A phenylalanine on a loop at the end of a strand was the landmark of this binding site, offering its aromatic ring to whatever lay across it. The target was a Tat pathway signal sequence domain protein from Veillonellaceae, possibly a single domain of it, and the binder was a 66-residue minibinder with two helices. All structures and binding outcomes described here were computed, not measured.

Target sequence: MHVKKIATALFFSVLMTAAVGASGTYWQYDANTQIDMKSAKVSYKSGEKILTFRTVETAEDSISYCTYVYNAAEQTIQLQRMVTKTPTHQYESTFYPESVRTGNATIKARAHMAEMLMQHLGH

Starting binder: MAAVDFTDEEFEKLIKELEEQLRELEAKGGASDEYIRELNKLLMDLSIAYLDYSKFRQQQKKAAAA

That phenylalanine was the target's Phe95, and the binder's second helix lay against it through Asn40, Leu43, Met44 and Ser47. Farther along, the same helix crossed target Leu79 and Arg110 and reached the acidic Glu57 and Glu60. The first helix hydrogen-bonded to target His89 and Ser93. Every substitution below was made in the binder, and each mutant was compared with the running best, initially the starting design.

The first mutant was Q58W. Gln58 had hydrogen-bonded to target Asn32 and the Ala59 backbone while resting against Ala59 and Glu60. Predicted affinity stayed about level, and the substitution was not kept. Tryptophan preserved the packing but gave up the hydrogen bonds, and binder Glu9 came to touch target His89. The broad ring may have repaid in surface contact what was lost in polar bonding.

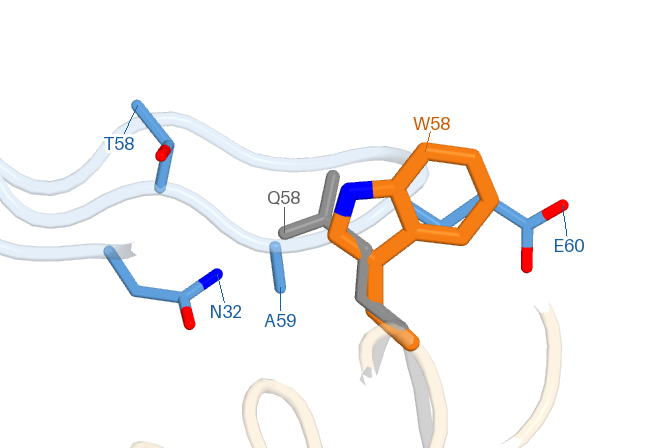
Q58W beside target Asn32, Ala59 and Glu60, with the old side chain gray, the new one orange and target residues blue. Throughout, dashed lines are the polar contacts of just the one model drawn; the text counts only contacts that most of the models share.

E19D/N40Y/D52P/Q59M altered both helices. Glu19 had hydrogen-bonded to target Ser93, Asn40 to the Tyr96 backbone and Gln59 to Asn32, while Asp52 had formed a salt bridge with Arg110. Predicted affinity fell steeply, and no reliable complex emerged. Proline was a natural suspect, since it lacks the backbone NH that a helix needs, but any of the other substitutions could have contributed.

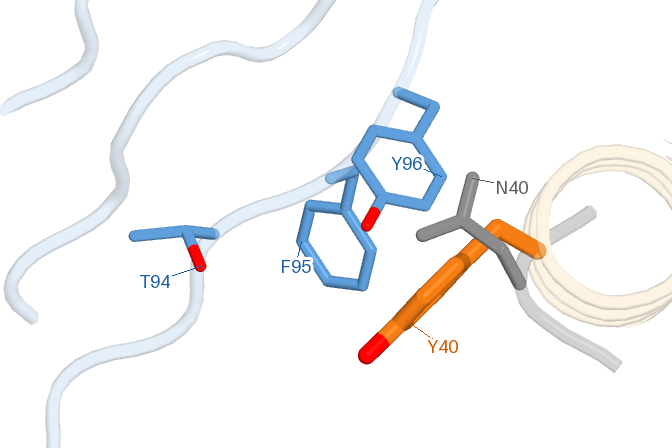
N40Y near target Thr94, Phe95 and Tyr96.

In N40Q/K41R/S54A/K61E, the replaced Asn40 had lain against target Phe95 and Tyr96, and Ser54 had only grazed Ala59 and Glu60. Lys41 and Lys61 had formed salt bridges with target Glu98 and Glu60, respectively. The result was a large fall in predicted affinity, with no dependable placement of the binder. Putting a glutamate opposite Glu60 would turn attraction into repulsion, a plausible cause that this combination could not isolate.

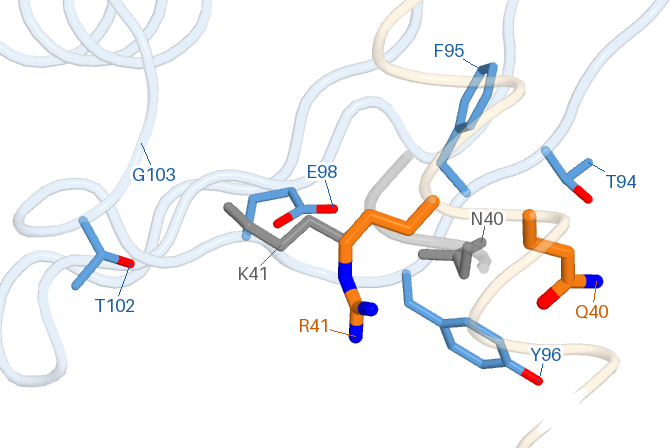
N40Q and K41R near target Phe95, Tyr96 and Glu98.

K28S/D33E/I48L/Q59R changed two residues without lasting target contacts, along with Ile48, which had packed against target Leu79, Thr106 and Arg110, and Gln59, the partner of Asn32. Predicted affinity hardly moved, so the starting design remained the running best. Leu48 touched only Leu79, Arg59 maintained the bond to Asn32, and the other two stayed clear of the target. The swaps at the interface largely conserved its chemistry, which probably explained the tolerance.

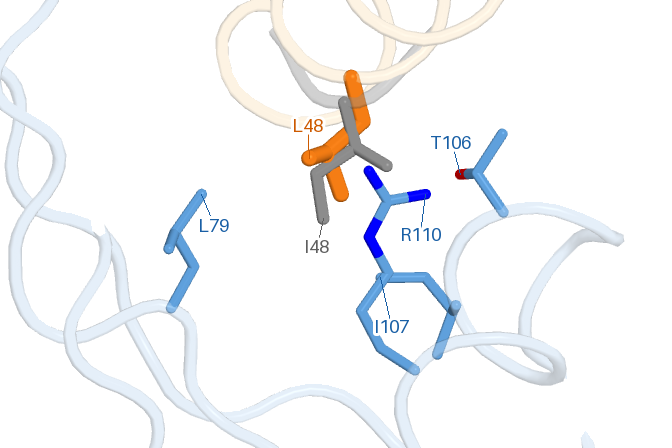
I48L among target Leu79, Thr106, Ile107 and Arg110.

I48L was then tried alone, replacing the same isoleucine between target Leu79, Thr106 and Arg110. Again predicted affinity was essentially unchanged, and the substitution was left behind. Leucine reached Leu79 and Arg110 but missed Thr106, and binder Lys41 lost its salt bridge to target Glu98. Either branched hydrocarbon apparently served to cover this patch.

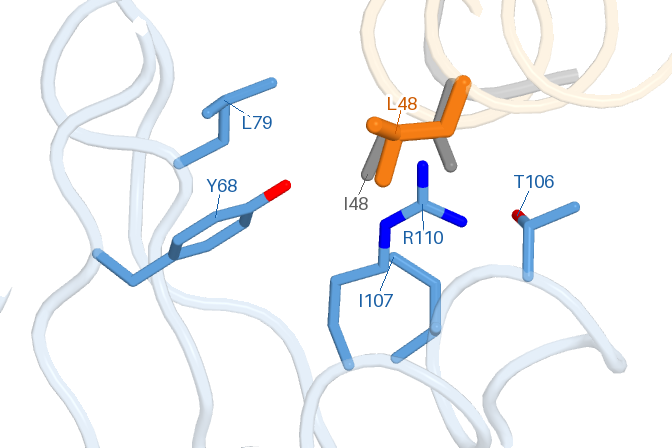
I48L with target Tyr68, Leu79, Thr106 and Arg110.

N40F/K41H/M44W/K55S replaced Asn40 and Lys41 along the target's Phe95 to Glu98 loop. It also replaced Met44, nestled among target Ile77, Gln78, Leu79, Phe95, Glu98 and Ile107, and Lys55, which had bridged to Glu57 and hydrogen-bonded to Thr33. Predicted affinity dropped sharply. No credible bound arrangement was found, perhaps because tryptophan overfilled an enclosed space, or because two salt-bridging lysines went at once.

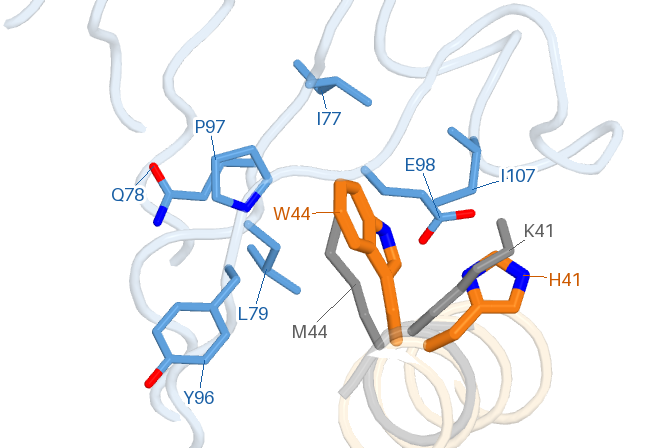
M44W and K41H near target Ile77, Leu79, Tyr96 and Glu98.

D45E/D52E lengthened two acidic side chains. Asp45 had sat near the like-charged target Glu98, and Asp52, though close to Glu57, had packed on Thr106 and paired with Arg110. Predicted affinity fell, plainly but not drastically. Glu45 reached target Asn104 and Ile107, and Glu52 kept the salt bridge but left Thr106. Binder Lys41 exchanged its salt bridge with Glu98 for a backbone hydrogen bond, and Asn40 also bonded to Glu98. The new contacts seemingly did not make up for the old, a reminder that equal charge need not mean equal fit.

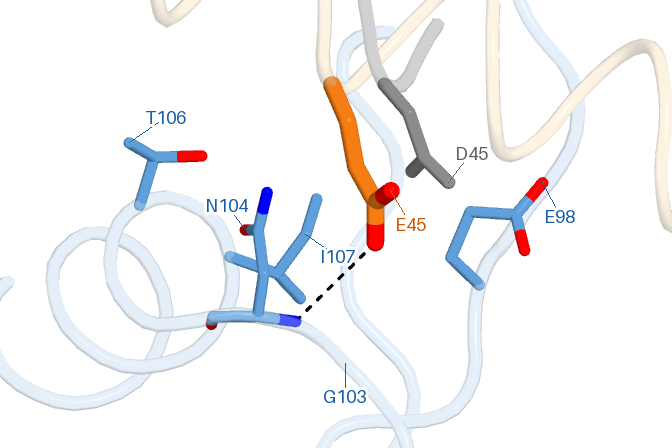
D45E near target Glu98, Asn104 and Ile107.

Next came R37Q/A49Q/Y50F/Q59R. Arg37 and Tyr50 had made no persistent target contact, Ala49 had brushed target Thr106, and Gln59 had bonded to Asn32. Predicted affinity rose, and this mutant became the running best. Locally little changed: Gln49 skimmed Asn104 and Thr106, and Arg59 held the Asn32 bond. Elsewhere, binder Asp8 engaged target Asp61, Glu12 lost its hydrogen bond to His89, and Leu51 left Ser64. The binder may have settled a little differently, but the contacts did not explain the gain, and Q59R had already appeared in a neutral mutant.

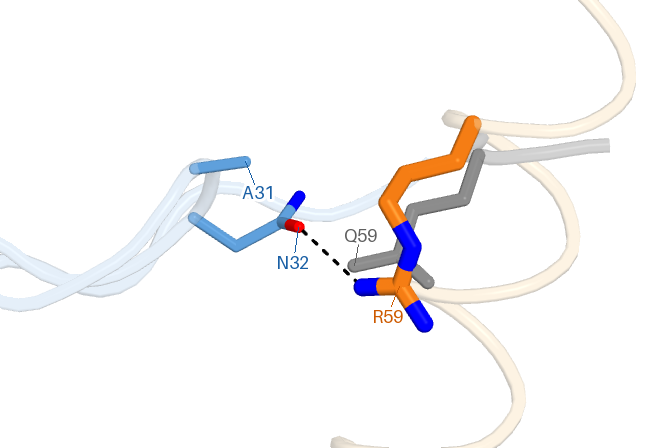
Q59R beside target Ala31 and Asn32.

D8N/S47N/Q49R/D52R was built on that new design. Asp8 had hydrogen-bonded to the target's Asp61 and Ser62, Ser47 had touched Phe95, Gln49 had lain at the edge of Asn104 and Thr106, and Asp52 had paired with Arg110. A severe fall in predicted affinity followed, without a trustworthy model of the complex. Arginine at 52 would face the target's own arginine, a likely liability, although the other substitutions could not be cleared.

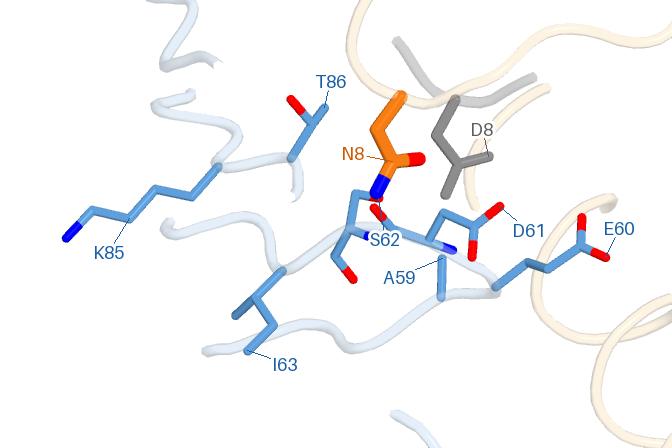
D8N near target Glu60, Asp61 and Ser62.

E12K reversed the charge of a residue that had been resting on target Thr84 and Tyr91. With this single substitution predicted affinity rose, and it was carried forward. Lysine touched the same residues, while binder Leu51 gained target Met82, Lys16 lost a bond to the Glu92 backbone, and Ile48 slipped off Arg110. No new salt bridge accounted for the rise. Lysine's long hydrocarbon stem may have suited the tyrosine ring, or its charge may have relieved the acid-rich first helix.

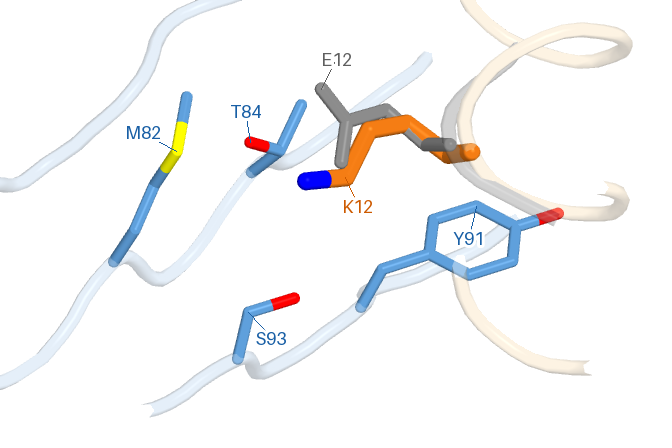
E12K against target Thr84 and Tyr91.

D52W put a large aromatic ring where aspartate had touched target Thr106 and bridged to Arg110. Predicted affinity fell heavily, and the binder could not be placed with confidence. Here the loss belonged to one position. Tryptophan both removed the negative charge and added bulk, and together with the earlier mutants this suggested a spot suited to a short acid.

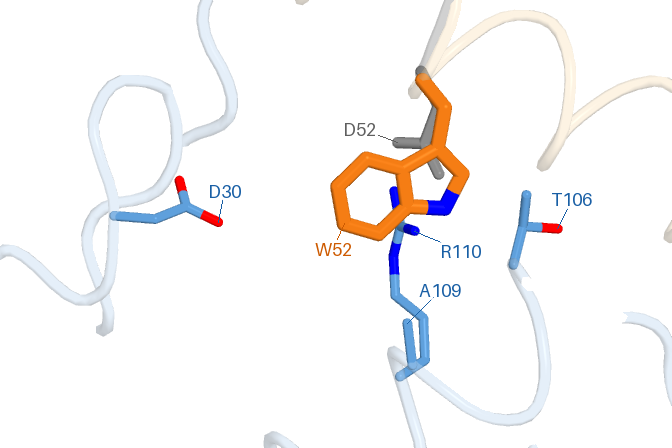
D52W near target Thr106, Ala109 and Arg110.

L22W/M44Q paired a substitution in each helix. Leu22 had no regular contact with the target, whereas Met44 had packed against Gln78, Leu79, Phe95 and Glu98. The pair raised predicted affinity and gave a new running best. Trp22 lay on target Phe95 and Tyr96. Gln44 retained most of methionine's packing and hydrogen-bonded to Glu98 and to the backbones of Leu79 and Tyr96, while binder Arg23 gained bonds to Thr94 and Tyr96. The tryptophan plausibly covered exposed aromatic surface, and the glutamine satisfied polar groups that methionine could not, though their shares were never separated.

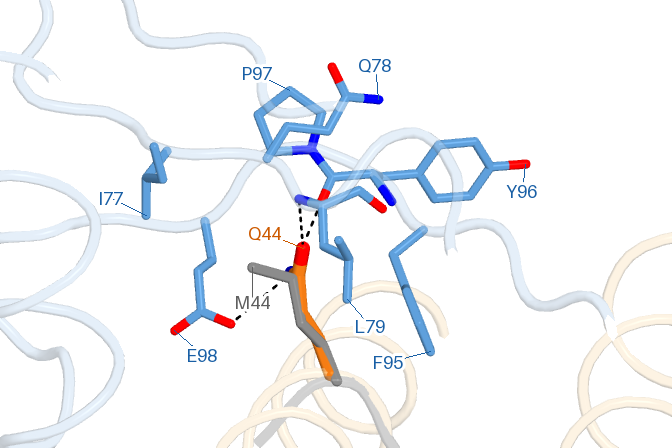
M44Q among target Leu79, Phe95, Tyr96 and Glu98.

E26L/D45N/Q49R/K55M followed. Glu26 had by now been hydrogen-bonding to target Tyr96, Asp45 lay near Glu98, Gln49 rested on Thr106, and Lys55 held Thr33 and Glu57. Predicted affinity fell a long way, leaving no convincing binding mode. Leucine and methionine could not reproduce the polar bonds of the residues they replaced, which may have outweighed any relief from neutralizing Asp45.

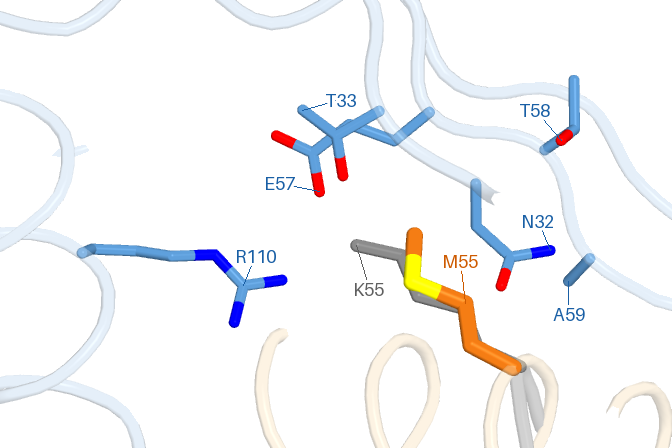
K55M near target Asn32, Thr33, Glu57 and Arg110.

D45P changed only the aspartate whose one notable relation to the target was its nearness to the negative Glu98. The fall in predicted affinity was large. The binder adopted a different position, with Pro45 out of steady contact. Proline probably distorted the second helix right beside Gln44, at a cost far above any benefit of removing a repulsion.

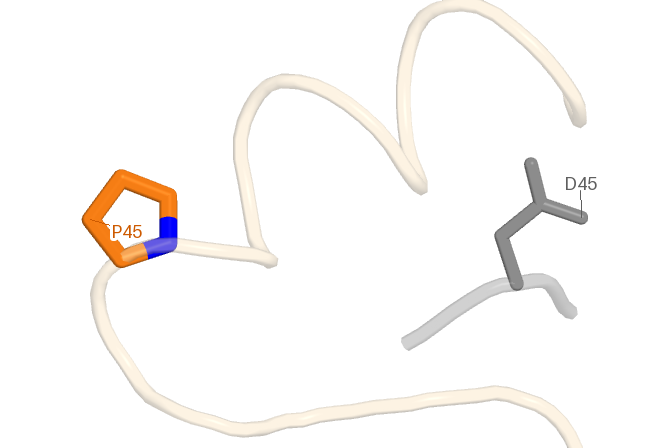
Close-up of D45P in the binder.

In L51N/R59N, asparagines replaced Leu51, which had packed on target Glu57 and Met82, and Arg59, which had bonded to Asn32. Predicted affinity plunged, and no well-defined complex was obtained. Since position 59 had accepted both glutamine and arginine, the loss of leucine's nonpolar cover seemed the likelier cause, but asparagine might also have been too short to reach Asn32.

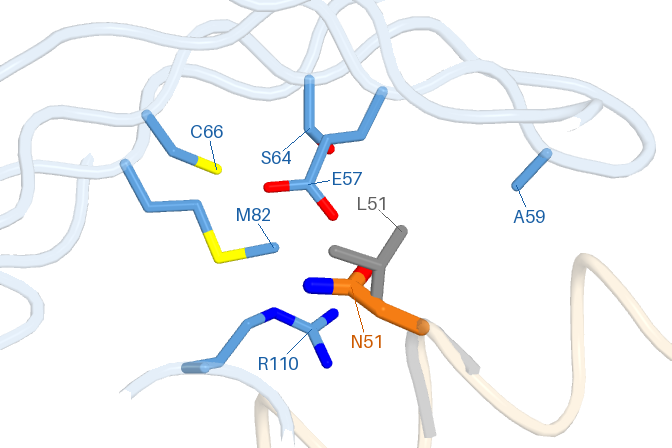
L51N near target Glu57, Ser64 and Met82.

K61L removed the charge from a lysine lying against target Glu60. This alone brought a large fall in predicted affinity. Leucine still touched Glu60, but binder Ser54 lost its hydrogen bonding to that residue's backbone, and new contacts from Lys16 and Asp45 did not compensate. Although Lys61 formed no salt bridge in the running best, its positive charge may have helped hold this end of the helix against the acidic loop.

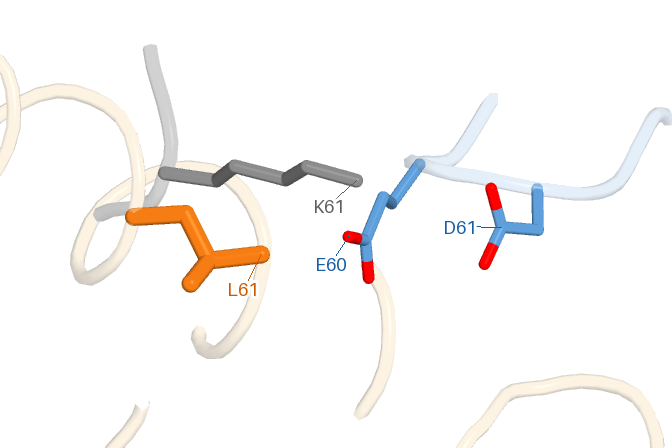
K61L beside target Glu60 and Asp61.

K13A/E19D/N40S/Q49E shortened three side chains and added a charge. Lys13 had packed on target Tyr91, Glu19 on Ser93 and Phe95, Asn40 on Tyr96, and Gln49 on Thr106. Predicted affinity was much lower. Ser40 preserved the bond to the Tyr96 backbone and Glu49 found Asn104, but Ala13 and Asp19 no longer engaged the target. Binder Trp22 also left Phe95, and Arg23 lost its bond to Tyr96. The first helix appeared to have loosened, perhaps for want of long side chains.

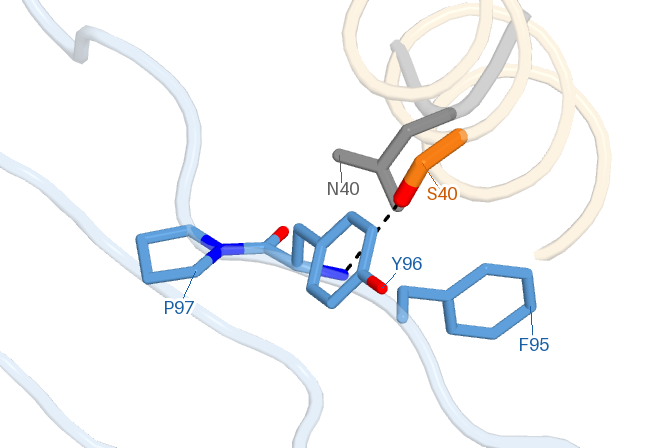
N40S near target Phe95, Tyr96 and Pro97.

K13M/K61Y exchanged the lysines that had rested on target Tyr91 and Glu60. Here too predicted affinity fell sharply. Met13 stayed on Tyr91, whereas Tyr61 made no lasting contact, binder Ser54 lost its backbone bond to Glu60, and Ile48 came off Leu79. The resemblance to K61L pointed to position 61, without excluding a part for K13M.

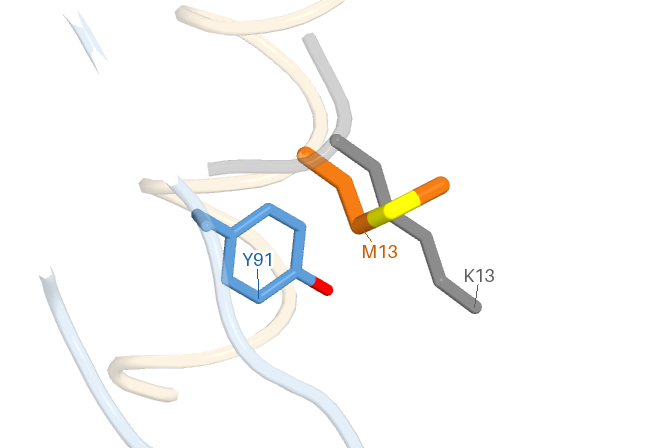
K13M against target Tyr91.

K12G/I48M/Q49N/D52S replaced Lys12, on target Thr84 and Tyr91, and three residues around Thr106, of which Ile48 had also touched Leu79 and Arg110 and Asp52 had bridged to Arg110. Predicted affinity dropped steeply, with no reliable structure to inspect. Glycine offers no side chain for packing and tends to destabilize helices, and serine cannot form a salt bridge, so there were several possible causes.

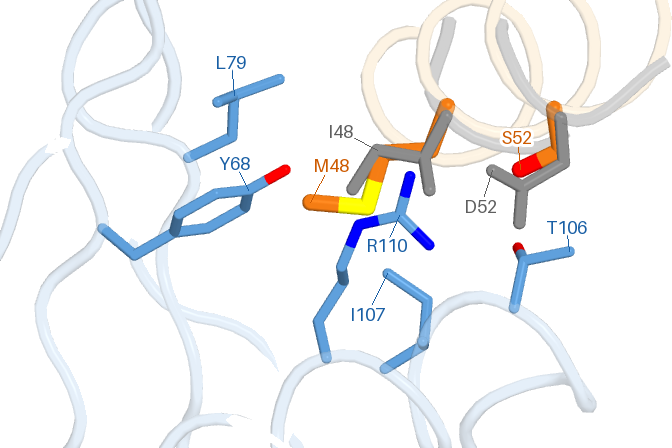
I48M and D52S near target Leu79, Thr106 and Arg110.

The best design overall was the one reached with L22W/M44Q, carrying E12K/L22W/R37Q/M44Q/A49Q/Y50F/Q59R relative to the start. Its predicted affinity was far higher than that of the starting design, and its interface was modelled with confidence.

Final binder: MAAVDFTDEEFKKLIKELEEQWRELEAKGGASDEYIQELNKLLQDLSIQFLDYSKFRQRQKKAAAA

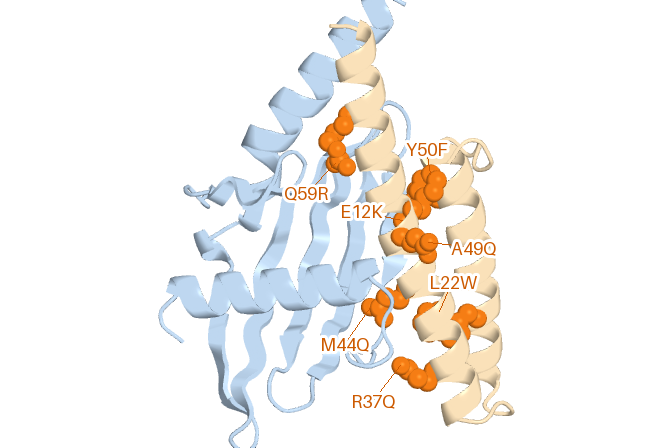
The whole final complex, with the target pale blue, the binder pale orange and the side chains that differ from the start as orange spheres.

The predictions favored a binder that engaged this target with both helices. Around target Phe95 and Tyr96, they favored an aromatic residue at binder position 22 together with glutamine at 44, supported by Arg23, Glu26, Asn40 and Leu43. Along the target's Tyr91 and Ser93, the preferred side chains were long ones, with lysine at 12 and 13 and glutamate at 19. On the second helix, the best models had a branched hydrocarbon at 48 over target Leu79, leucine at 51 over Met82, aspartate at 52 opposite Arg110, and lysines at 41, 55 and 61 facing Glu98, Glu57 and Glu60. Positions 58 and 59 allowed more latitude.

The clearest things to avoid, each predicted to be costly as a single substitution, were proline within the second helix, a bulky neutral residue in place of Asp52, and a hydrocarbon in place of Lys61. Combined mutants also argued, less directly, against shortening the first helix's contact residues, crowding position 44 or setting like charges against target Glu60 and Arg110.